User: How can a nanobody grip a site where acidic and basic side chains lie among methionines and leucines, covering the greasy parts without stranding a charge? The target is a DUF4488 domain-containing protein from Bacteroidota, and numbering runs sequentially along each chain, without an antibody scheme.

Target: MKTITLTLLLLIHPVHVSLTGIDYDGVKRVWSVFVKVWSDDLEADMNLGMSDGSEITGSTEERYFLYLTDRVMIMEDGKPVSMELISAGVDGLEHRFTLRAKGRKGVKDVTVMNRIMTRLYEDQANMLIFGYEGMEEGYRFTVTDTLKSYLVK

Starting nanobody: QVQLVESGGALVQPGGSLRLSCAASGRTSSLSDMMWYRQAPGKEREWVAKISSSDGFTLYEDSVKGRFTISRDDARNTVYLQMNSLKPEDTAVYYCAARSVTSLSSGLYWGQGTQVTVSS

Co-folded model of the target and the binder:
Amino acid sequence: MKTITLTLLLLIHPVHVSLTGIDYDGVKRVWSVFVKVWSDDLEADMNLGMSDGSEITGSTEERYFLYLTDRVMIMEDGKPVSMELISAGVDGLEHRFTLRAKGRKGVKDVTVMNRIMTRLYEDQANMLIFGYEGMEEGYRFTVTDTLKSYLVK
Amino acid sequence: QVQLVESGGALVQPGGSLRLSCAASGRTSSLSDMMWYRQAPGKEREWVAKISSSDGFTLYEDSVKGRFTISRDDARNTVYLQMNSLKPEDTAVYYCAARSVTSLSSGLYWGQGTQVTVSS
């Protein structure tokens, strides 16, 4: 009777997902970026990656921003956008981040990189909702598929 | 302030190899990644490769995968681009770029470039 309980505990794994929303407002030429991650996954991955970077100093928000810009990147015609962290906070078991970036004129190709926690979990799924001037698409990044390109011209 | 200086550009034969270097100086502790770009005559500058400062993650543009390798020497604050199996279409000025994260924003620095010519 009790063997099933132990087996179920061994088979129950945390869901290894993140959510990123990226939207471009063509009138203002501004990217809005939203990221939601499990707080414990964020802390675990940051602890693995930052041991060599002991010379980097800053507030907790600055360290989160460094992590996010290293794991999530928007490129316009191959050139990274310059992001700013607008807000960071905890909501239950999750961290939520809002970022913004100015867009360039005449962009033909947008590439999104997302490698959040792919060093930490082989089964990580990083979900994207990509919006561009009213168009909206979903995408699922994995450990082996960290780049997605969009023709936006 | 960050300064980037590329070196190692040369004339090489098709099928040959070349290693480019990019030395970074100034406030390098804020750099999140370093990258290589190239610009062929009459074309727009295109991204080639990147390496992350935090964990050495590398990423390549499709046309150079398997031929080019980006690497980093932390002790020298230098990033390299090893280019093998060079083709005439690899002829370009190669630029080093670095993405800096300061406070709660990021920015991009560029070197002045080094010429690579692949010709018979």

Advisor: It needs both a complementary shape and partners for the polar groups it buries. Every structure and binding effect here is computed rather than measured. Each variant is built on and compared with the baseline, the best design so far, and its replacements are carried forward only if it ranks higher.

User: Would you expect Ser52→Asn with Leu104→His in the binder to destabilise the complex?

Advisor: Yes, it is predicted to be greatly destabilised. In the baseline, CDR2's Ser52 hydrogen-bonds to target Asp70 and Arg115, while CDR3's Leu104 rests against target Glu61, Glu62 and Leu85. The variant has no reliable modelled placement, and the two effects cannot be separated.

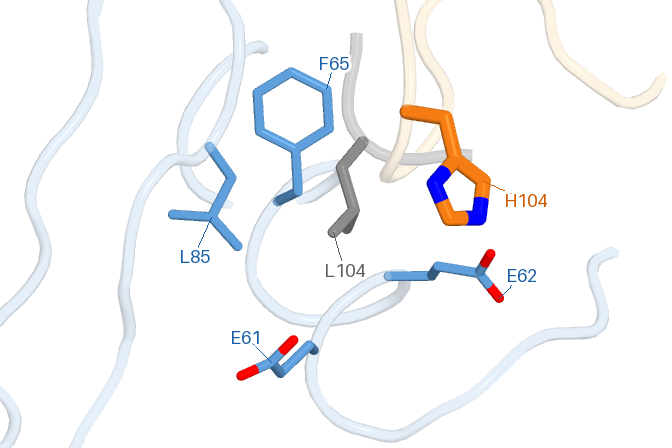
Leu104→His overlaid on the baseline pose near target Glu61, Glu62 and Leu85, with the old side chain gray, the new one orange and target residues blue. Throughout, dashed lines are the polar contacts of just the one model drawn; the description keeps to bonds found in a majority of the models.

User: How do Ser32→Met and Leu104→Phe affect recognition of the target?

Advisor: Predicted recognition suffers badly. Met32 in CDR1 presses on target Leu66 and Asp70, which serine only grazes, and Phe104 keeps leucine's partners. However, binder Met35 and Tyr37 lose target Pro80 and Gly78 respectively, so the added bulk may disturb the fit elsewhere.

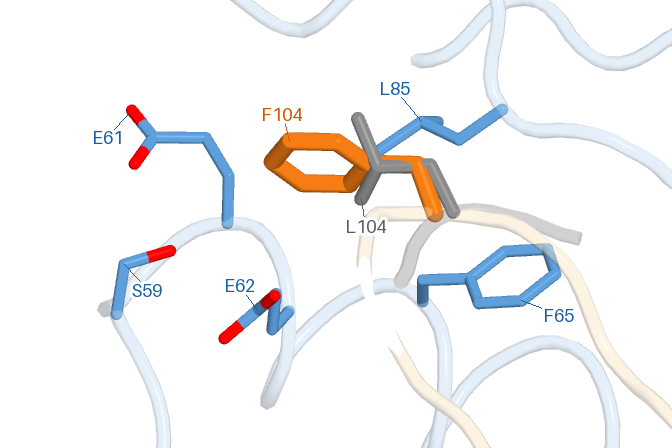
Leu104→Phe beside target Glu61, Glu62, Phe65 and Leu85.

User: With Arg99→Glu, is binding tightened or loosened?

Advisor: Loosened sharply, by the prediction. Arg99 in CDR3 hydrogen-bonds to the backbone of target Thr69 and lies against Met73. Glutamate is shorter, cannot donate that bond and brings negative charge near target Asp70, which may explain why no convincing pose emerges.

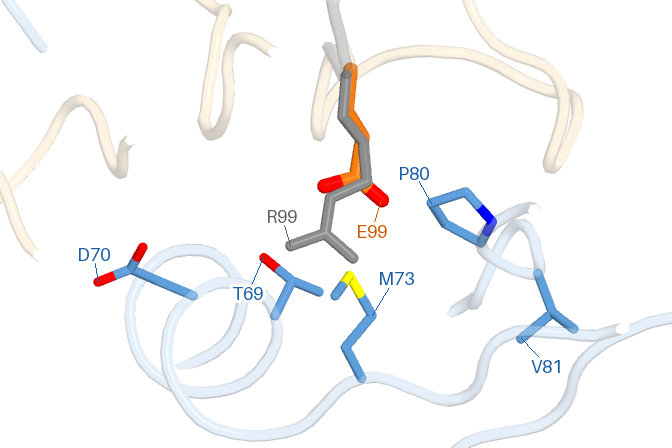
Arg99→Glu overlaid on the baseline pose near target Thr69, Asp70 and Met73.

User: Does the Leu104→Ser variant represent an improvement in binding?

Advisor: No, a large predicted regression. Ser104 loses both leucine's packing and its backbone hydrogen bond to target Leu85, and distant contacts go too. Serine has the same backbone groups, so leucine's side chain probably holds them in position.

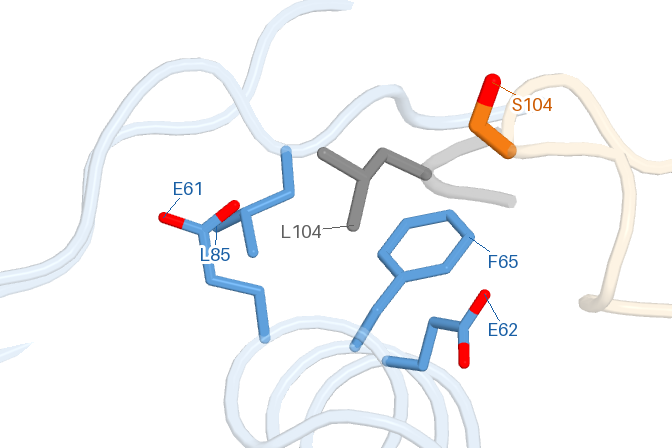
Leu104→Ser beside target Glu61, Glu62, Phe65 and Leu85.

User: Is binding enhanced by the Ser103→Gly variant?

Advisor: Yes, predicted binding is enhanced, and Gly103 joins the baseline. Either residue only brushes target Glu62 and Phe65, but nearby binder Val101 now reaches target Thr69. Glycine's backbone freedom may let CDR3 settle more closely.

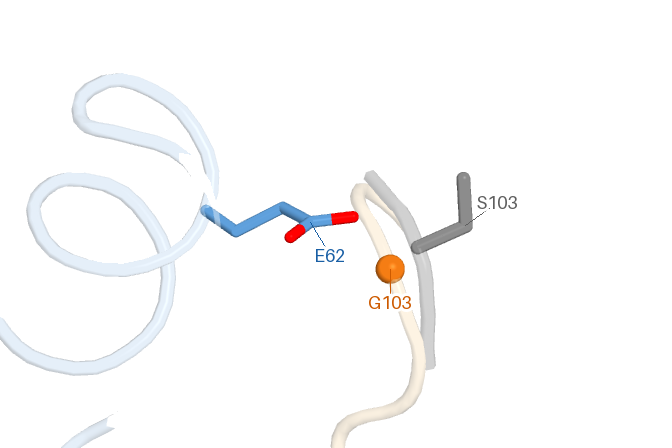
Ser103→Gly beside target Glu62.

User: Weaker or stronger: the binder with Arg99→Ala and Leu104→Gly?

Advisor: Much weaker, as modelled. Ala99 gives up target Thr69, Met73 and Pro80 and merely skims Leu66, while Gly104 makes no lasting contact. The binder shifts and finds other contacts, which apparently cannot make up for trimming both CDR3 side chains.

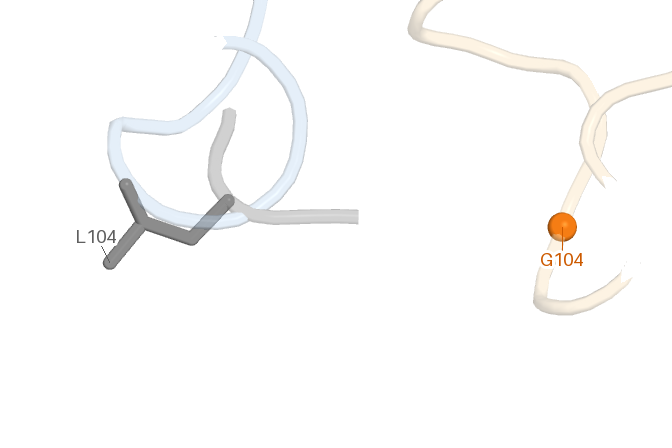
Leu104→Gly, with the baseline binder overlaid on the variant's pose.

User: Would you expect Phe57→Gln to destabilise the complex?

Advisor: Yes, severe destabilisation is predicted, with no dependable pose. Phe57 in CDR2 lies against target Arg115. An aromatic face suits arginine's flat, charged end, and flexible glutamine may be a poor substitute in this baseline.

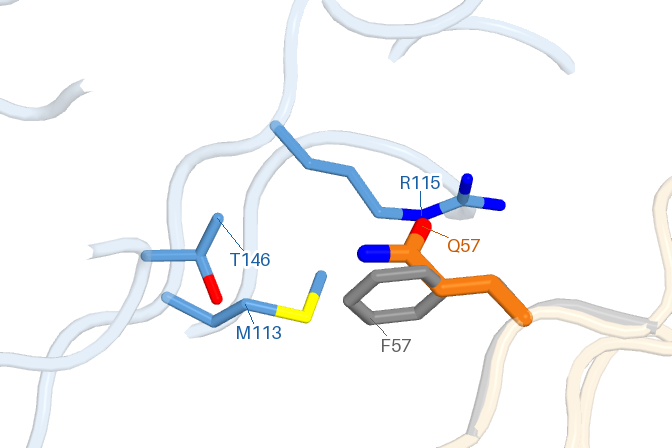
Phe57→Gln overlaid on the baseline pose near target Met113, Arg115 and Thr146.

User: What does Ser54→Gly do to recognition?

Advisor: Computed recognition suffers greatly, and the binder's placement becomes uncertain. Ser54 in CDR2 touches target Met50, bonds through its backbone to Ser51 and hydrogen-bonds to Asp70. Glycine removes the hydroxyl and may also slacken the turn that presents that backbone.

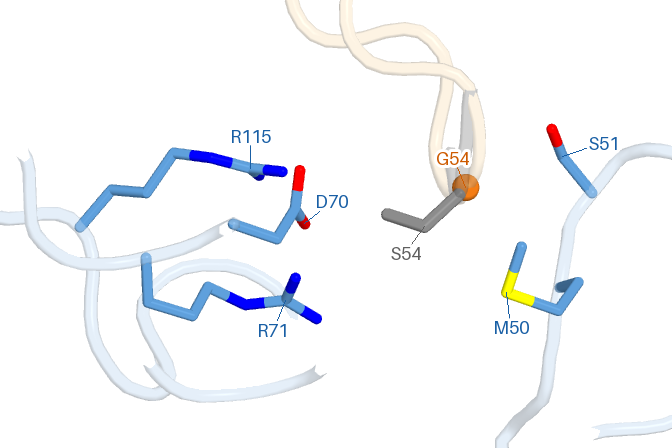
Ser54→Gly overlaid on the baseline pose near target Met50, Ser51 and Asp70.

User: With Ser52→Asp and Leu59→Tyr, is binding tightened or loosened?

Advisor: Greatly loosened in the prediction, with no trustworthy pose. Asp52 would put a negative charge beside target Asp70, and tyrosine might crowd the spot where binder Leu59 meets target Met113 and Leu147. Either or both could be responsible.

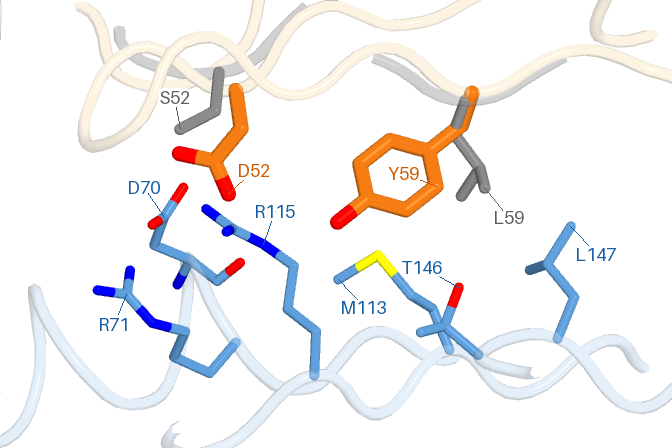
Ser52→Asp and Leu59→Tyr overlaid on the baseline pose near target Asp70, Met113, Arg115 and Leu147.

User: Does Leu104→Ser with Ser105→Gly represent an improvement?

Advisor: No, a predicted regression. Ser104 only grazes target Glu84 and Leu85, losing leucine's packing and backbone bond, while position 105 stays marginal. The drop is milder than for Leu104→Ser alone, but the baselines differ, so Gly105 cannot be credited.

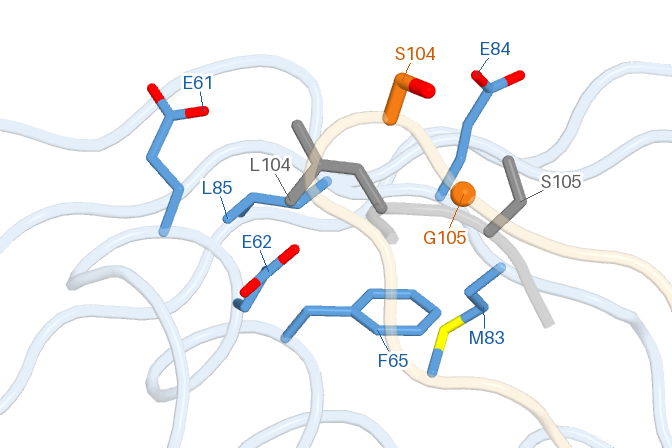
Leu104→Ser and Ser105→Gly near target Glu62, Phe65, Glu84 and Leu85.

User: Is binding enhanced by Ser53→Gly with Ser105→Gly?

Advisor: No, predicted binding is greatly diminished. Position 53 keeps its backbone bond to target Ser51, and 105 remains peripheral. Yet binder Lys50, Arg99 and Val101 lose their packing against target Met113, Met73 and Thr69 respectively. The local contacts do not explain this; extra flexibility in the two loops might.

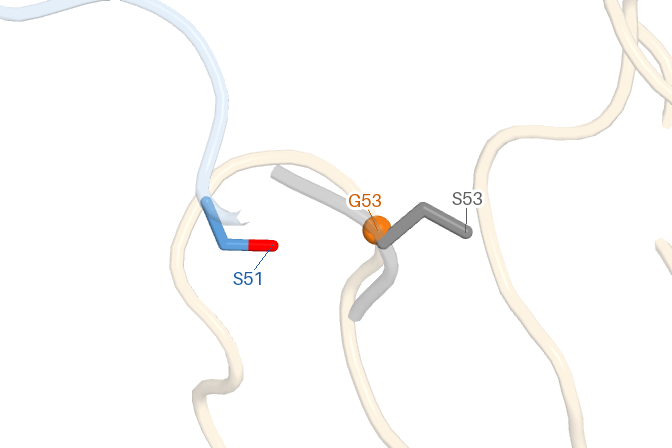
Ser53→Gly beside target Ser51.

User: Weaker or stronger: the binder with Asp55→Pro?

Advisor: Far weaker by prediction, and in a different pose. Asp55 in CDR2 forms a salt bridge with target Arg115, despite sitting near the target's like-charged Asp70. Proline holds no stable contact, and its ring may distort the loop as well as removing the charge.

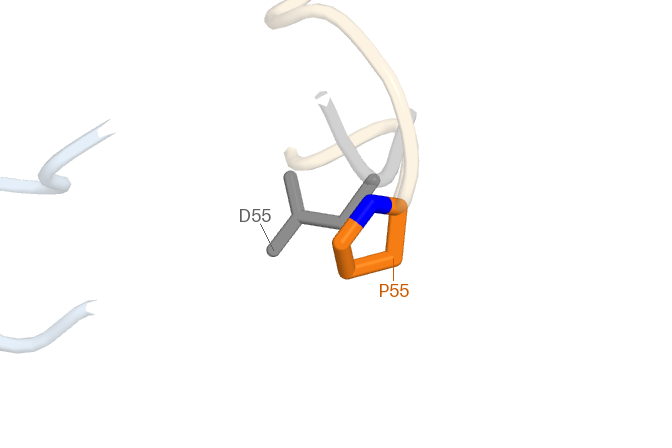
Asp55→Pro, with the baseline binder overlaid on the variant's pose.

User: Would you expect Ser52→Val to destabilise the complex?

Advisor: Yes, it is expected to be strongly destabilised, and no clear pose results. Valine has no hydroxyl for target Asp70 and Arg115, and its greasy, branched side chain probably fits poorly beside those charges.

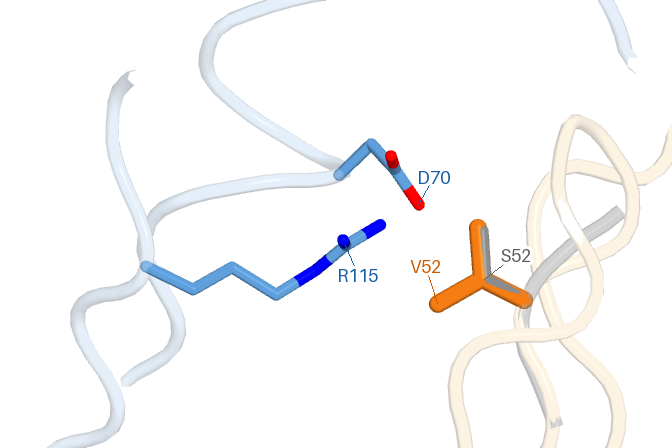
Ser52→Val overlaid on the baseline pose near target Asp70 and Arg115.

User: Can you explain the effect of Asp55→Ala with Gly56→Pro on recognition?

Advisor: Predicted recognition suffers heavily, and the binder adopts another pose. The salt bridge to target Arg115 disappears, as does Gly56's light touch on target Ser51, and neither new residue finds a lasting partner. The lost charge is shared with Asp55→Pro, but both variants also add a proline, so a distorted turn is an equally plausible cause.

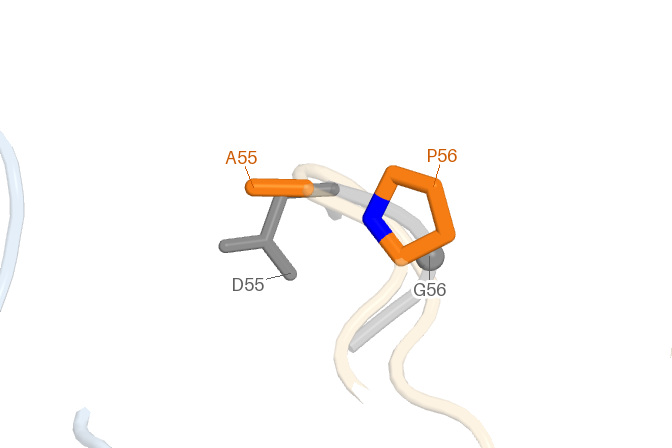
Asp55→Ala and Gly56→Pro, with the baseline binder overlaid on the variant's pose.

User: With Ser52→Thr, is binding tightened or loosened?

Advisor: Greatly loosened, as modelled, and without a reliable pose. Threonine keeps a hydroxyl that could serve target Asp70 and Arg115 but adds a methyl group. Together with the other replacements here, this suggests that serine's small size matters beyond its hydrogen bonding.

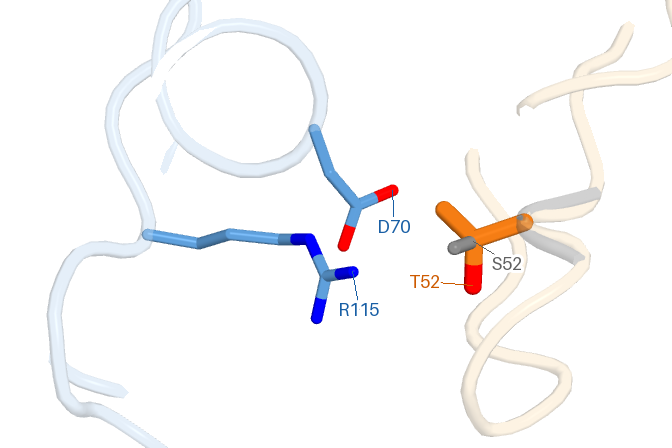
Ser52→Thr overlaid on the baseline pose near target Asp70 and Arg115.

User: Does Lys50→Tyr with Phe57→Asn represent an improvement in binding?

Advisor: Yes, a predicted improvement, and both replacements enter the baseline. Lys50 in CDR2 lies against target Met73 and Met113, whereas tyrosine covers Met73, Met75 and Leu147. An uncharged ring plausibly suits that greasy patch better. Asn57 trades the contact with target Arg115 for a hydrogen bond to target Thr146.

The pose also shifts. Binder Ser52 loses its bonds to target Asp70 and Arg115, while binder Asp33 gains a salt bridge to that arginine, and binder Ser30 and Ser53 bond to the target backbone at Asp52 and Ser51. With so much rearranged, neither replacement can take the credit alone.

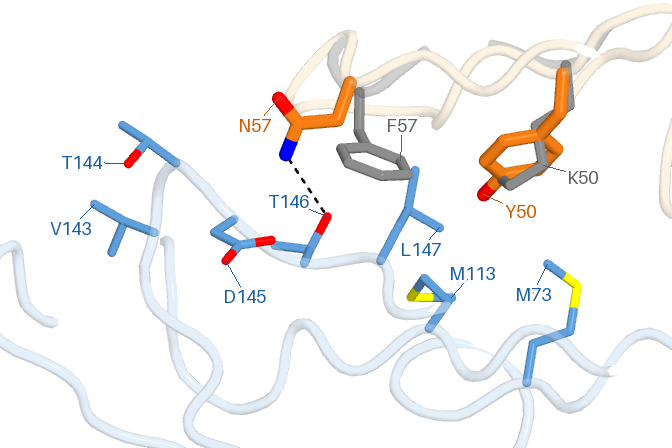
Lys50→Tyr and Phe57→Asn near target Met73, Met113, Thr146 and Leu147, with the previous binder overlaid on the variant's pose.

User: Is binding enhanced by Ser29→Asp with Arg99→Gly?

Advisor: No, computed binding is sharply diminished, and no credible placement is found. Ser29 in CDR1 bonds to the backbone of target Asp52 and touches target Gly53, so aspartate there might meet charge repulsion. Gly99 removes a positive charge near target Arg115, but also the side chain that engages target Thr69 and Met73. Every variant lacking Arg99 fares badly, though its share here is unknown.

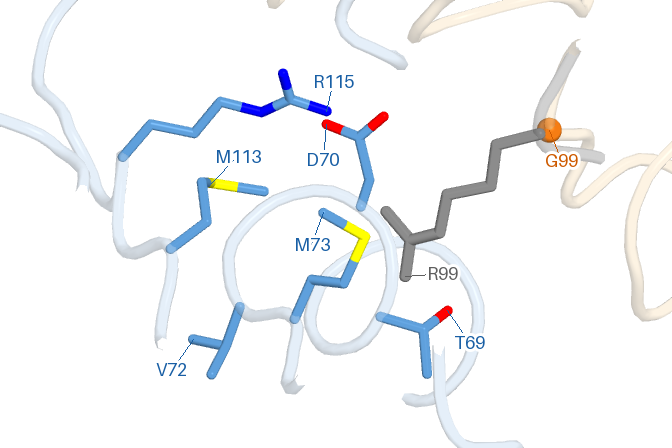
Arg99→Gly overlaid on the baseline pose near target Thr69, Asp70, Met73 and Arg115.

User: Weaker or stronger: the binder with Ser32→Val and Asn57→Phe?

Advisor: Stronger, by the prediction, and both replacements are kept. Ser32 hardly reaches target Asp52, whereas valine nestles against target Thr69 and Asp70. Phe57 gives up asparagine's hydrogen bond and lies against target Arg115 and Thr146. The pose shifts again: binder Asp33 loses its salt bridge, while binder Tyr37, Trp47 and Tyr50 gain packing against target Gly78, Leu147 and Met113 respectively. Broader packing may explain the gain, but the two replacements are not separated.

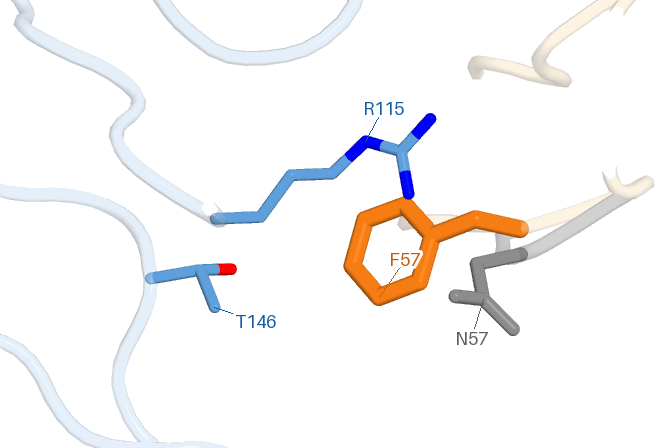
Asn57→Phe near target Arg115 and Thr146, with the previous binder overlaid on the variant's pose.

User: Which design ranks best overall?

Advisor: That last variant, which is predicted to bind far better than the start and has a confidently modelled interface. It carries Ser32→Val, Lys50→Tyr and Ser103→Gly, with position 57 back at phenylalanine.

Final nanobody: QVQLVESGGALVQPGGSLRLSCAASGRTSSLVDMMWYRQAPGKEREWVAYISSSDGFTLYEDSVKGRFTISRDDARNTVYLQMNSLKPEDTAVYYCAARSVTGLSSGLYWGQGTQVTVSS

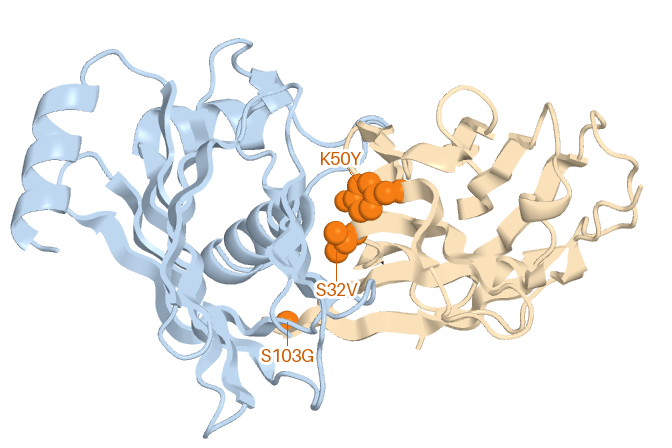
The whole final complex, with the target pale blue, the binder pale orange and the side chains that differ from the start as orange spheres.

User: What does this target want from a binder?

Advisor: In CDR3, the predictions favor arginine at 99 to reach the backbone of target Thr69, and leucine at 104 to pack against target Glu61, Glu62 and Leu85, with a flexible glycine at 103. In CDR2, they favor small serines at 52 and 54, both bonded to target Asp70 in the final model, and aspartate at 55 opposite target Arg115.

Around that polar cluster, the favored combination is largely hydrophobic: Tyr50 on target Met73 and Met113, Phe57 on target Arg115 and Thr146, and a compact Val32 on target Thr69 and Asp70. Support for these comes mostly from paired replacements, and asparagine also serves at 57 alongside Tyr50. The predictions argue against enlarging Ser52, shrinking Leu104, removing Arg99, or putting glycine at 54 or proline at 55 in the CDR2 turn.